Q: The target is a prophage protein, possibly just one domain: MGRQELLEYLLREIEKCGFEIFAVDILPIPAAVNVDKKLMIYNFKEASPFEIAHELIHILNKDNHRGEYFDAINPQEVRANHEALLLLWEIFEANGGTYEYFNVFVDTTDAPFELAYSIISKEYSEIHDYIVDYISYFNVLESVNIYHFLDHYHLNYCLYELAEKEFKKIFKVA
The starting minibinder is: NASRRKYSSPEEILAAIQETSKELLREFFADDDDDDDDDDSIEASRRLTKQLVAEVRELVAMYRAM

Backbone model:
């Protein structure tokens, strides 16, 4: 799914929540939503899919009392960023996205790279334990079917690139 | 109400865009501290918001035409 298609999908989801949406060329902020009034406004030249998804999360969570300063430390804003990333990743996967295309995900969504990496790759330490167990159980020496590994532990396919990278590291040491 | 004004420079139009955009955001975030929102108040605010959006769009169109 390209950037424009993703924007249109997210705006459609907001409309499905009963919101009226206004696109403008100039706005001091990329997007804003008022949950009580069921109104949304966004800068169609500047707003990214990440910023639109952030507002969709506020709608879904019914966040009526947003922070006065749009402070990234505000718990509602931190939650909205986190959940927006997870929502966008789910859409990315549904459209054939994998961890191998993580940079494409960041470019398409304009998500903050370090935040996206820390959330999507949080499972890095957990996946290493699965990898060590898998190697021992199947006595794997130098190559692996990554999908077989993920399926065996019921892991989401979004972990494909992470798993491949970690297997390569382990095989280098062996 | 933007149609009643004549602007003599791009700088005047840009200032009007900035002021109207600020008013739009003030209306967007108004009354969030008052838990007594009724349907008439919400509808009036929605109507004003729509008017401000239309004014911003018209002002931007004027700015581009200069």
């Amino acid at each position: 799914m390209g950037r424009q298609e993703l924007l249109e999908y997210l705006l459609r989801e907001i409309e499905k929540c009963g919101f009226e949406i206004f696109a403008v060329d100039i706005l001091p902020i990329p997007a804003a939503v008022n949950v009580d009034k069921k109104l949304m406004i966004y800068n169609f030249k500047e707003a990214s899919p990440f910023e639109i998804a952030h507002e969709l999360i506020h709608i879904l969570n019914k966040d009526n009392h947003r922070g006065e300063y749009f402070d990234a430390i505000n718990p509602q804003e931190v939650r909205a960023n986190h959940e927006a990333l997870l929502l966008l990743w789910e859409i990315f996967e549904a459209n054939g996205g994998t961890y191998e295309y993580f940079n494409v995900f960041v470019d398409t969504t304009d998500a903050p790279f370090e935040l996206a990496y820390s959330i999507i790759s949080k499972e890095y330490s957990e996946i290493h334990d699965y990898i060590v167990d898998y190697i021992s159980y199947f006595n794997v020496l130098e190559s692996v079917n990554i999908y077989h590994f993920l399926d065996h532990y019921h892991l989401n396919y979004c972990l494909y690139e992470l798993a491949e990278k970690e297997f390569k590291k382990i095989f280098k040491v062996a | 109400n933007a149609s009643r004004r004549k602007y003599s420079s791009p700088e005047e139009i840009l200032a009007a865009i900035q002021e109207t955009s600020k008013e739009l955001l003030r209306e967007f975030f108004a009354d969030d501290d008052d838990d007594d929102d009724d349907d008439d108040s919400i509808e009036a605010s929605r109507r004003l918001t729509k008017q401000l959006v239309a004014e911003v769009r018209e002002l931007v169109a004027m700015y581009r035409a200069m």
How does it sit?

A: All structures and binding effects here are computed, not measured. Two binder helices, joined by an acidic loop, lie against the target's strands and loops. On the first, Phe28 nestles among target Ala32, Val33, Asn34, Leu39, Met40 and Ile41. The second runs past target Lys37, Phe22 and Asp25.

Q: The first step is Ser21Asn + Arg57Asn + Ala61Val + Arg64Tyr in the binder. Ser21 grazes target Ile26, Arg57 hydrogen-bonds to target Ala23, Ala61 makes no steady contact, and Arg64 pairs with target Asp25 near Lys45. How does it rank?

A: Above the start in predicted binding, so it becomes the running best. Asn21 hydrogen-bonds to the target's Ile26 backbone, and Tyr64 rests on target Asp25. The added bond and relief of repulsion from target Lys45 may help, but neither is isolated.

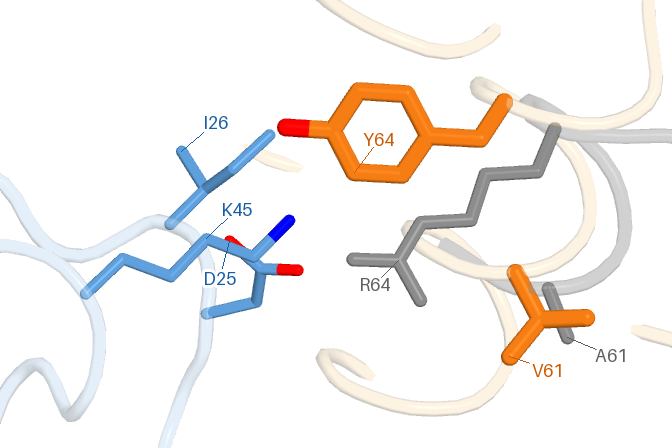
Arg64Tyr and Ala61Val with target Asp25, Ile26 and Lys45; old side chains are gray, new ones orange and target residues blue. Throughout, dashed lines are the polar contacts of just the one model drawn; some don't hold up in repeat predictions, and the text doesn't count them.

Q: Next is Leu24Ile + Phe28Tyr + Arg46His + Tyr64Phe. Leu24 brushes target Ile41, Phe28 fills its pocket, Arg46 pairs with target Glu20, and Tyr64 meets target Asp25. Better, worse or tie?

A: Far worse, by prediction. The binder cannot be placed reliably, so contacts offer no explanation.

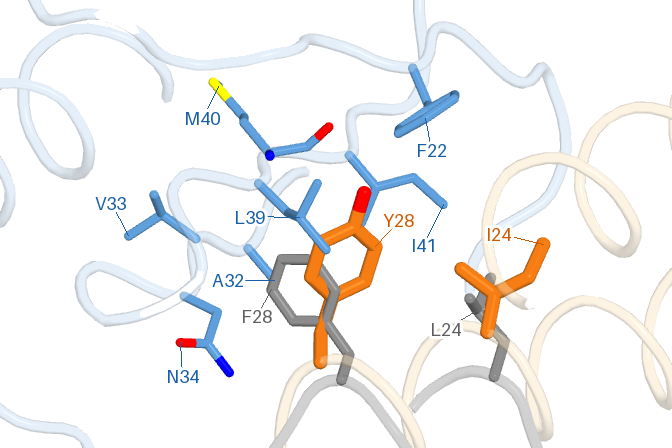
Phe28Tyr and Leu24Ile with target Ala32, Leu39 and Ile41.

Q: Phe28Tyr + Phe29Ile changes the pocket residue and its neighbor, which touches target Ile29, Ala32 and Tyr69. Weaker or stronger?

A: Much weaker, as modelled. Tyr28 stays in the pocket but loses the backbone bond to target Asn34, and Ile29 of the binder makes no steady contact. A hydroxyl may fit poorly among these largely nonpolar side chains, though either substitution could be responsible.

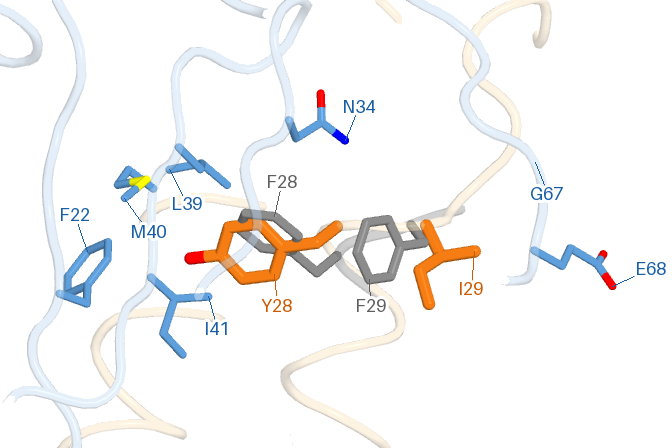
Phe28Tyr and Phe29Ile with target Asn34, Leu39 and Ile41.

Q: In Asp32Ser + Thr49Arg + Val53Glu + Val60Thr, loop residue Asp32 has no steady partner, while the others touch target Leu39, Phe22 and Asp25/Ile26 respectively. Where does it rank?

A: Far below the running best in prediction, with no dependable placement. Charges facing a hydrophobic patch are a plausible cause.

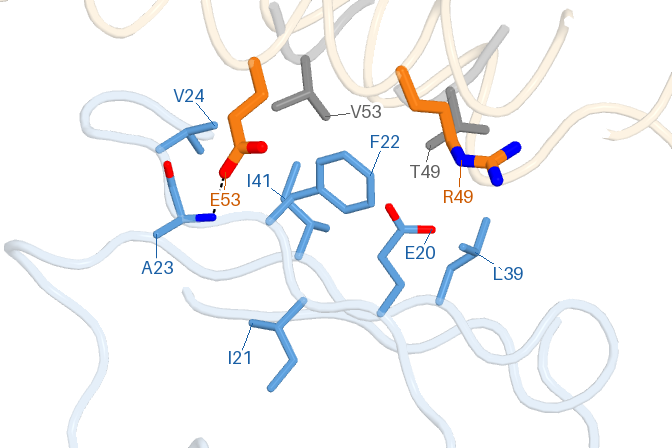
Thr49Arg and Val53Glu with target Phe22, Val24 and Leu39.

Q: Asp33Glu alters a loop residue with no lasting target contact. Which tag fits?

A: A predicted tie. Glu33 keeps the charge and also finds no partner.

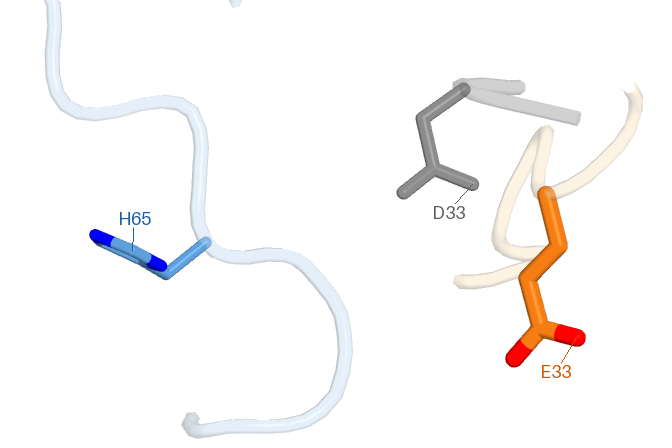
Asp33Glu with target His65.

Q: Phe28Asn + Phe29Tyr + Asp31Ser + Val60Ala replaces both interface phenylalanines, Asp31, which skims target His65, and Val60, against target Asp25 and Ile26. Stronger or weaker?

A: Predicted to be much weaker, with the pose uncertain. Small, polar asparagine probably cannot fill the pocket, but it is not tested alone.

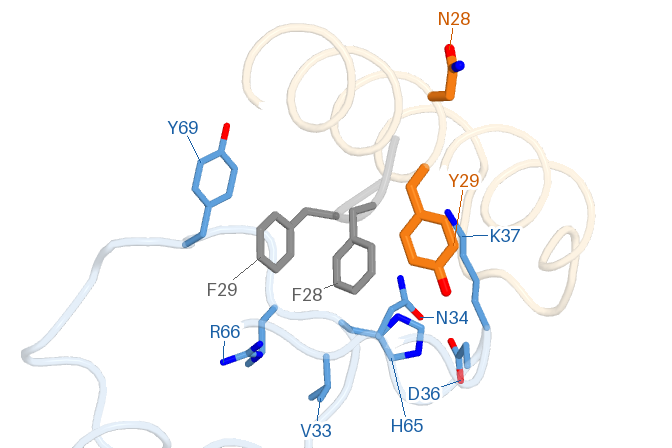
Phe28Asn and Phe29Tyr, overlaid on the earlier pose, with target Val33, Asn34 and Tyr69.

Q: Phe28His + Asp31Ala again changes the pocket residue and the light contact with target His65. How does it compare?

A: It is predicted to fall below the running best. His28 keeps the bond to target Asn34 and adds one to the Ala32 backbone, but loses target Met40; Ala31 has no steady contact. The extra bond may not repay burying a more polar ring.

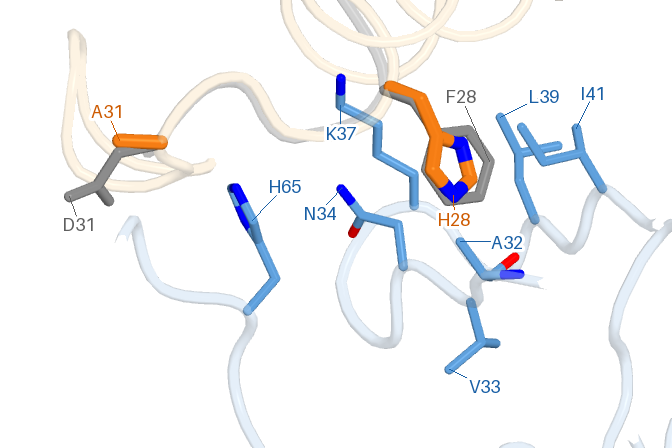
Phe28His and Asp31Ala with target Ala32, Asn34, Leu39 and His65.

Q: Phe29Met replaces the ring against target Ile29, Ala32 and Tyr69. Better, worse or tie?

A: A computed tie. Met29 retains only target Tyr69, while binder Leu24 and Leu25 gain contacts that may compensate.

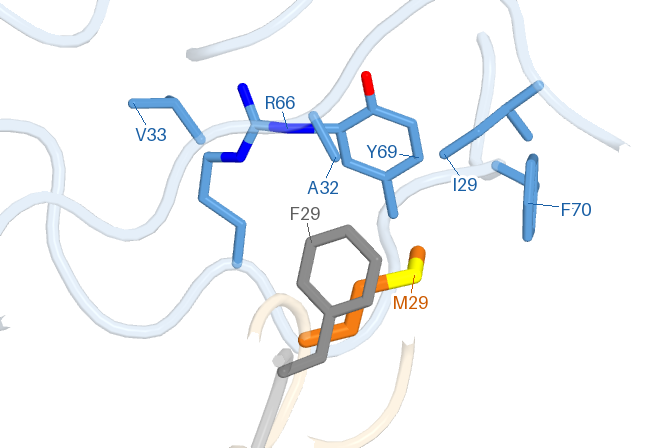
Phe29Met with target Ile29, Ala32 and Tyr69.

Q: Asp31Ser + Tyr64His alters the residues beside target His65 and Asp25. Weaker or stronger?

A: Neither, in the prediction. Ser31 has no steady partner, and His64 hydrogen-bonds to target Asp25, perhaps offsetting contacts lost elsewhere.

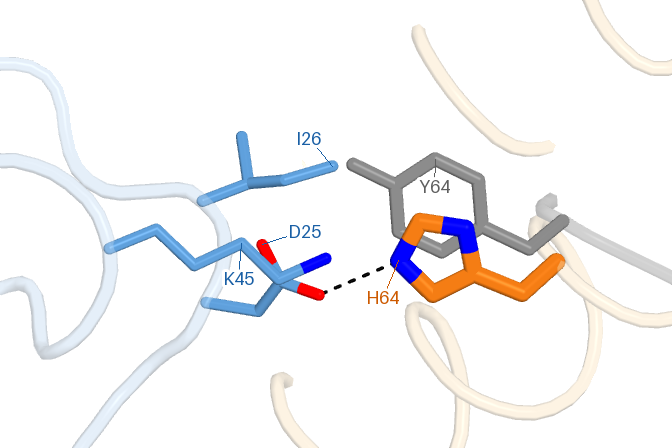
Tyr64His with target Asp25, Ile26 and Lys45.

Q: Now Ile17Phe + Asn21Arg + Phe29Met + Arg46Pro. Ile17 and Asn21 engage target Ile26, Phe29 meets target Ile29, and Arg46 pairs with target Glu20. Its rank?

A: Far below the running best, as computed, and without a trustworthy pose. Met29 is tolerated alone, so suspicion falls on the others, especially a helix-breaking proline.

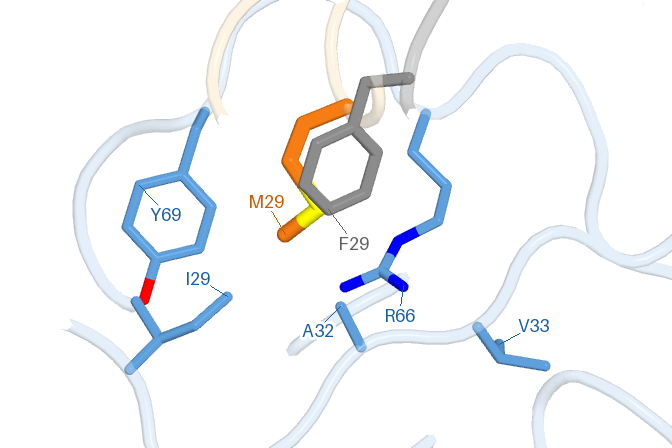
Phe29Met with target Ile29, Ala32 and Tyr69.

Q: Val60Ala trims the side chain against target Asp25 and Ile26. What tag does it get?

A: Better, by prediction, and it is carried forward. Ala60 keeps both contacts. Binder Asn57 gains a bond to the target's Asp25 backbone, Val56 reaches target Val24, and Thr49 reaches target Phe22. The smaller residue probably lets the helix settle closer.

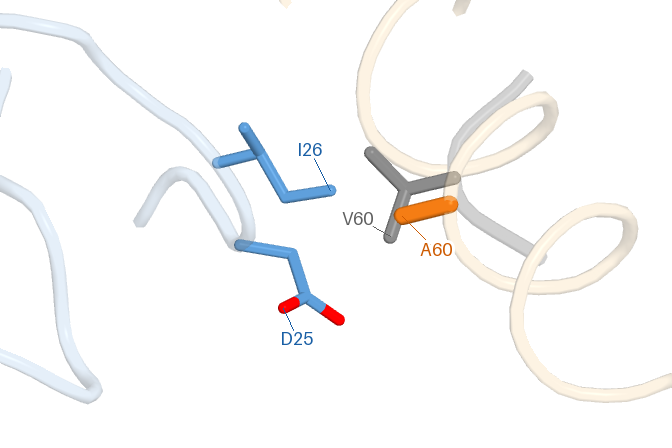
Val60Ala with target Asp25 and Ile26.

Q: In Ser3Ala + Glu23Leu + Asp32Val + Ala60Thr, the first two lack steady contacts, Asp32 now pairs with target Arg66, and Ala60 touches target Asp25 and Ile26. Stronger or weaker?

A: Neither, as modelled. Val32 meets target Lys37, whose backbone bonds to binder Ala30. Thr60 keeps its partners, but the new Val56 and Asn57 contacts vanish. Gains and losses may cancel.

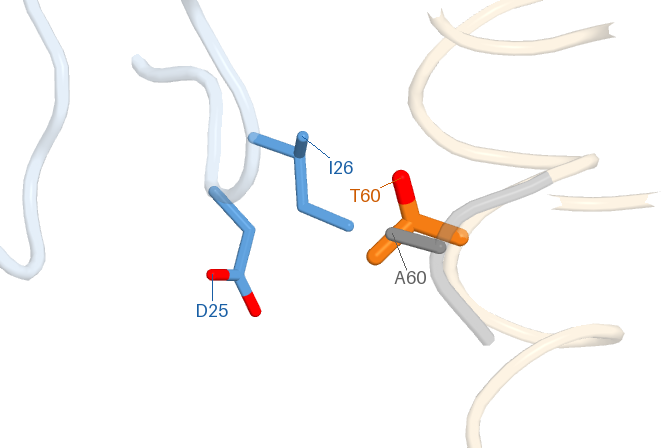
Ala60Thr with target Asp25 and Ile26.

Q: Take Asn21Tyr + Leu25Met + Phe28Ala + Thr49Pro. Asn21 and Leu25 touch target Pro28, Phe28 occupies the pocket, and Thr49 meets target Phe22 and Leu39. Where does it fall?

A: Far below the running best in predicted binding, with no convincing placement. An emptied pocket and a proline within a helix are both plausible causes.

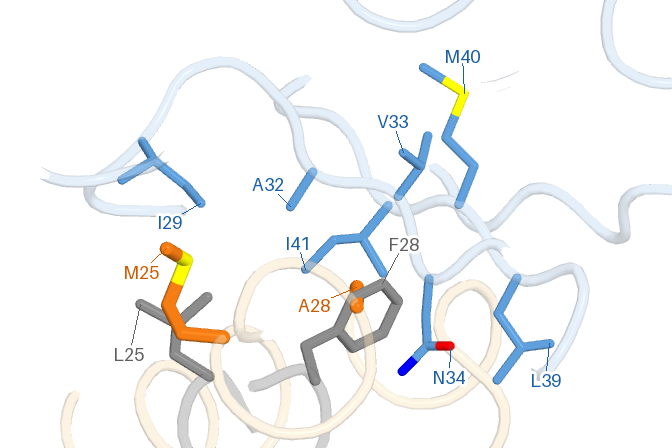
Phe28Ala and Leu25Met, overlaid on the earlier pose, with target Ile29, Leu39 and Ile41.

Q: Next, Ile42Ser + Thr49Ile + Asn57Lys + Tyr64Arg. Ile42 touches target Lys37, and Thr49 target Phe22 and Leu39. Asn57 bonds to the target's Ala23 and Asp25 backbone, and Tyr64 to its Asp25 and Lys45. Better, worse or tie?

A: Worse, by prediction. Ser42 loses contact, Ile49 touches only target Leu39, and Lys57 trades its backbone bonds for contact with target Val24. Arg64 pairs with target Asp25 but sits near Lys45. Lost bonds and repulsion may both contribute.

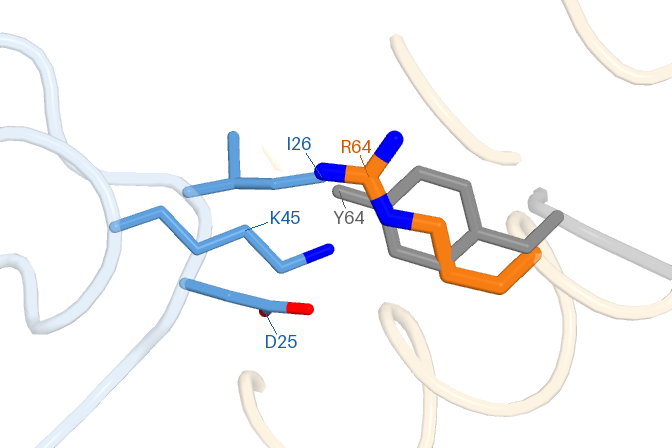
Tyr64Arg with target Asp25, Ile26 and Lys45.

Q: Arg46Gln replaces a residue that pairs with target Glu20 and contacts its Lys37 and Leu39. Weaker or stronger?

A: Neither is predicted. Gln46 loses the salt bridge but keeps the other contacts, suggesting the charge pair adds little.

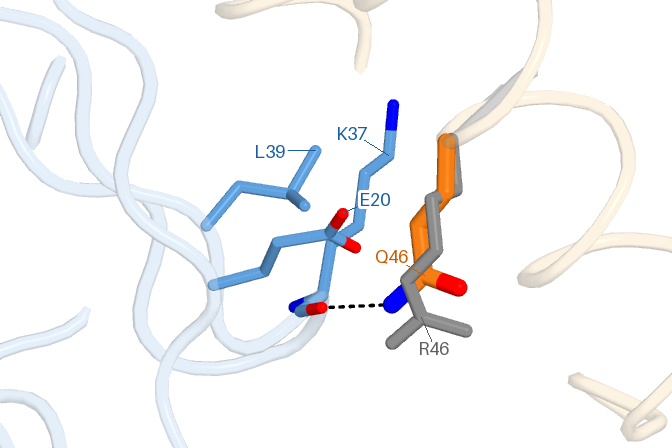
Arg46Gln with target Glu20, Lys37 and Leu39.

Q: Asp32Val + Thr49Ile changes the partner of target Arg66 and the residue against target Phe22 and Leu39. How does it rank?

A: Above the running best in predicted binding, so both are kept. Val32 lies against target Lys37, binder Ala30 bonds to that residue's backbone, and Ile49 rests on target Phe22. Added nonpolar contact may help, but neither is isolated, and each also appears in an earlier variant that brings no gain.

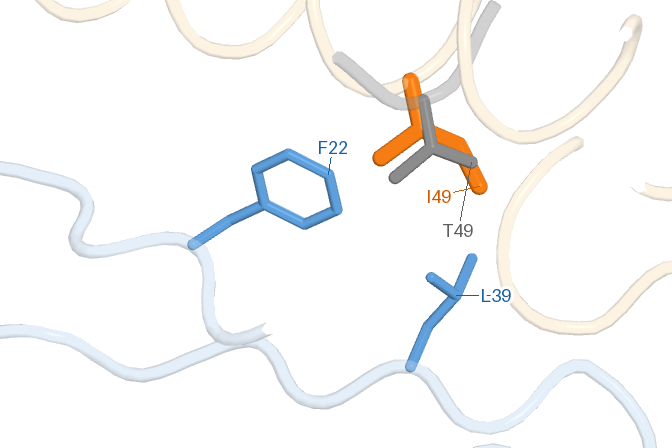
Thr49Ile with target Phe22 and Leu39.

Q: Which design is best overall?

A: That one, predicted to bind far better than the start, with a confidently modelled interface. It carries Ser21Asn + Asp32Val + Thr49Ile + Arg57Asn + Val60Ala + Ala61Val + Arg64Tyr: NASRRKYSSPEEILAAIQETNKELLREFFADVDDDDDDDDSIEASRRLIKQLVAEVNELAVMYYAM

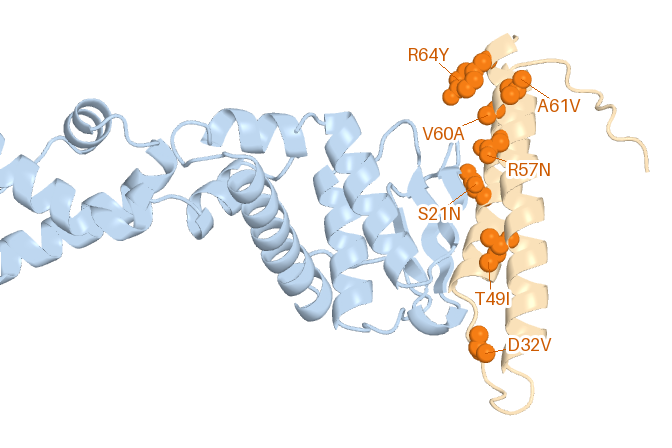
The final complex, target pale blue and binder pale orange, with side chains that differ from the start as orange spheres.

Q: What does this target want from a binder?

A: The predictions favor Phe28 in the pocket around target Leu39 and Ile41; every variant replacing it fares worse, though always with other substitutions. They favor nonpolar residues at binder positions 49 and 53 over target Phe22, Val32 beside target Lys37, and a small Ala60 against target Asp25 and Ile26. Asn21 and Asn57 supply bonds to the target's backbone, and an uncharged polar ring, tyrosine or histidine, suits position 64. Met29, Glu33 and Gln46 are each tolerated. On less isolated evidence, they disfavor polar or small residues at 28, charges at 49 and 53, arginine at 64, and prolines within the second helix.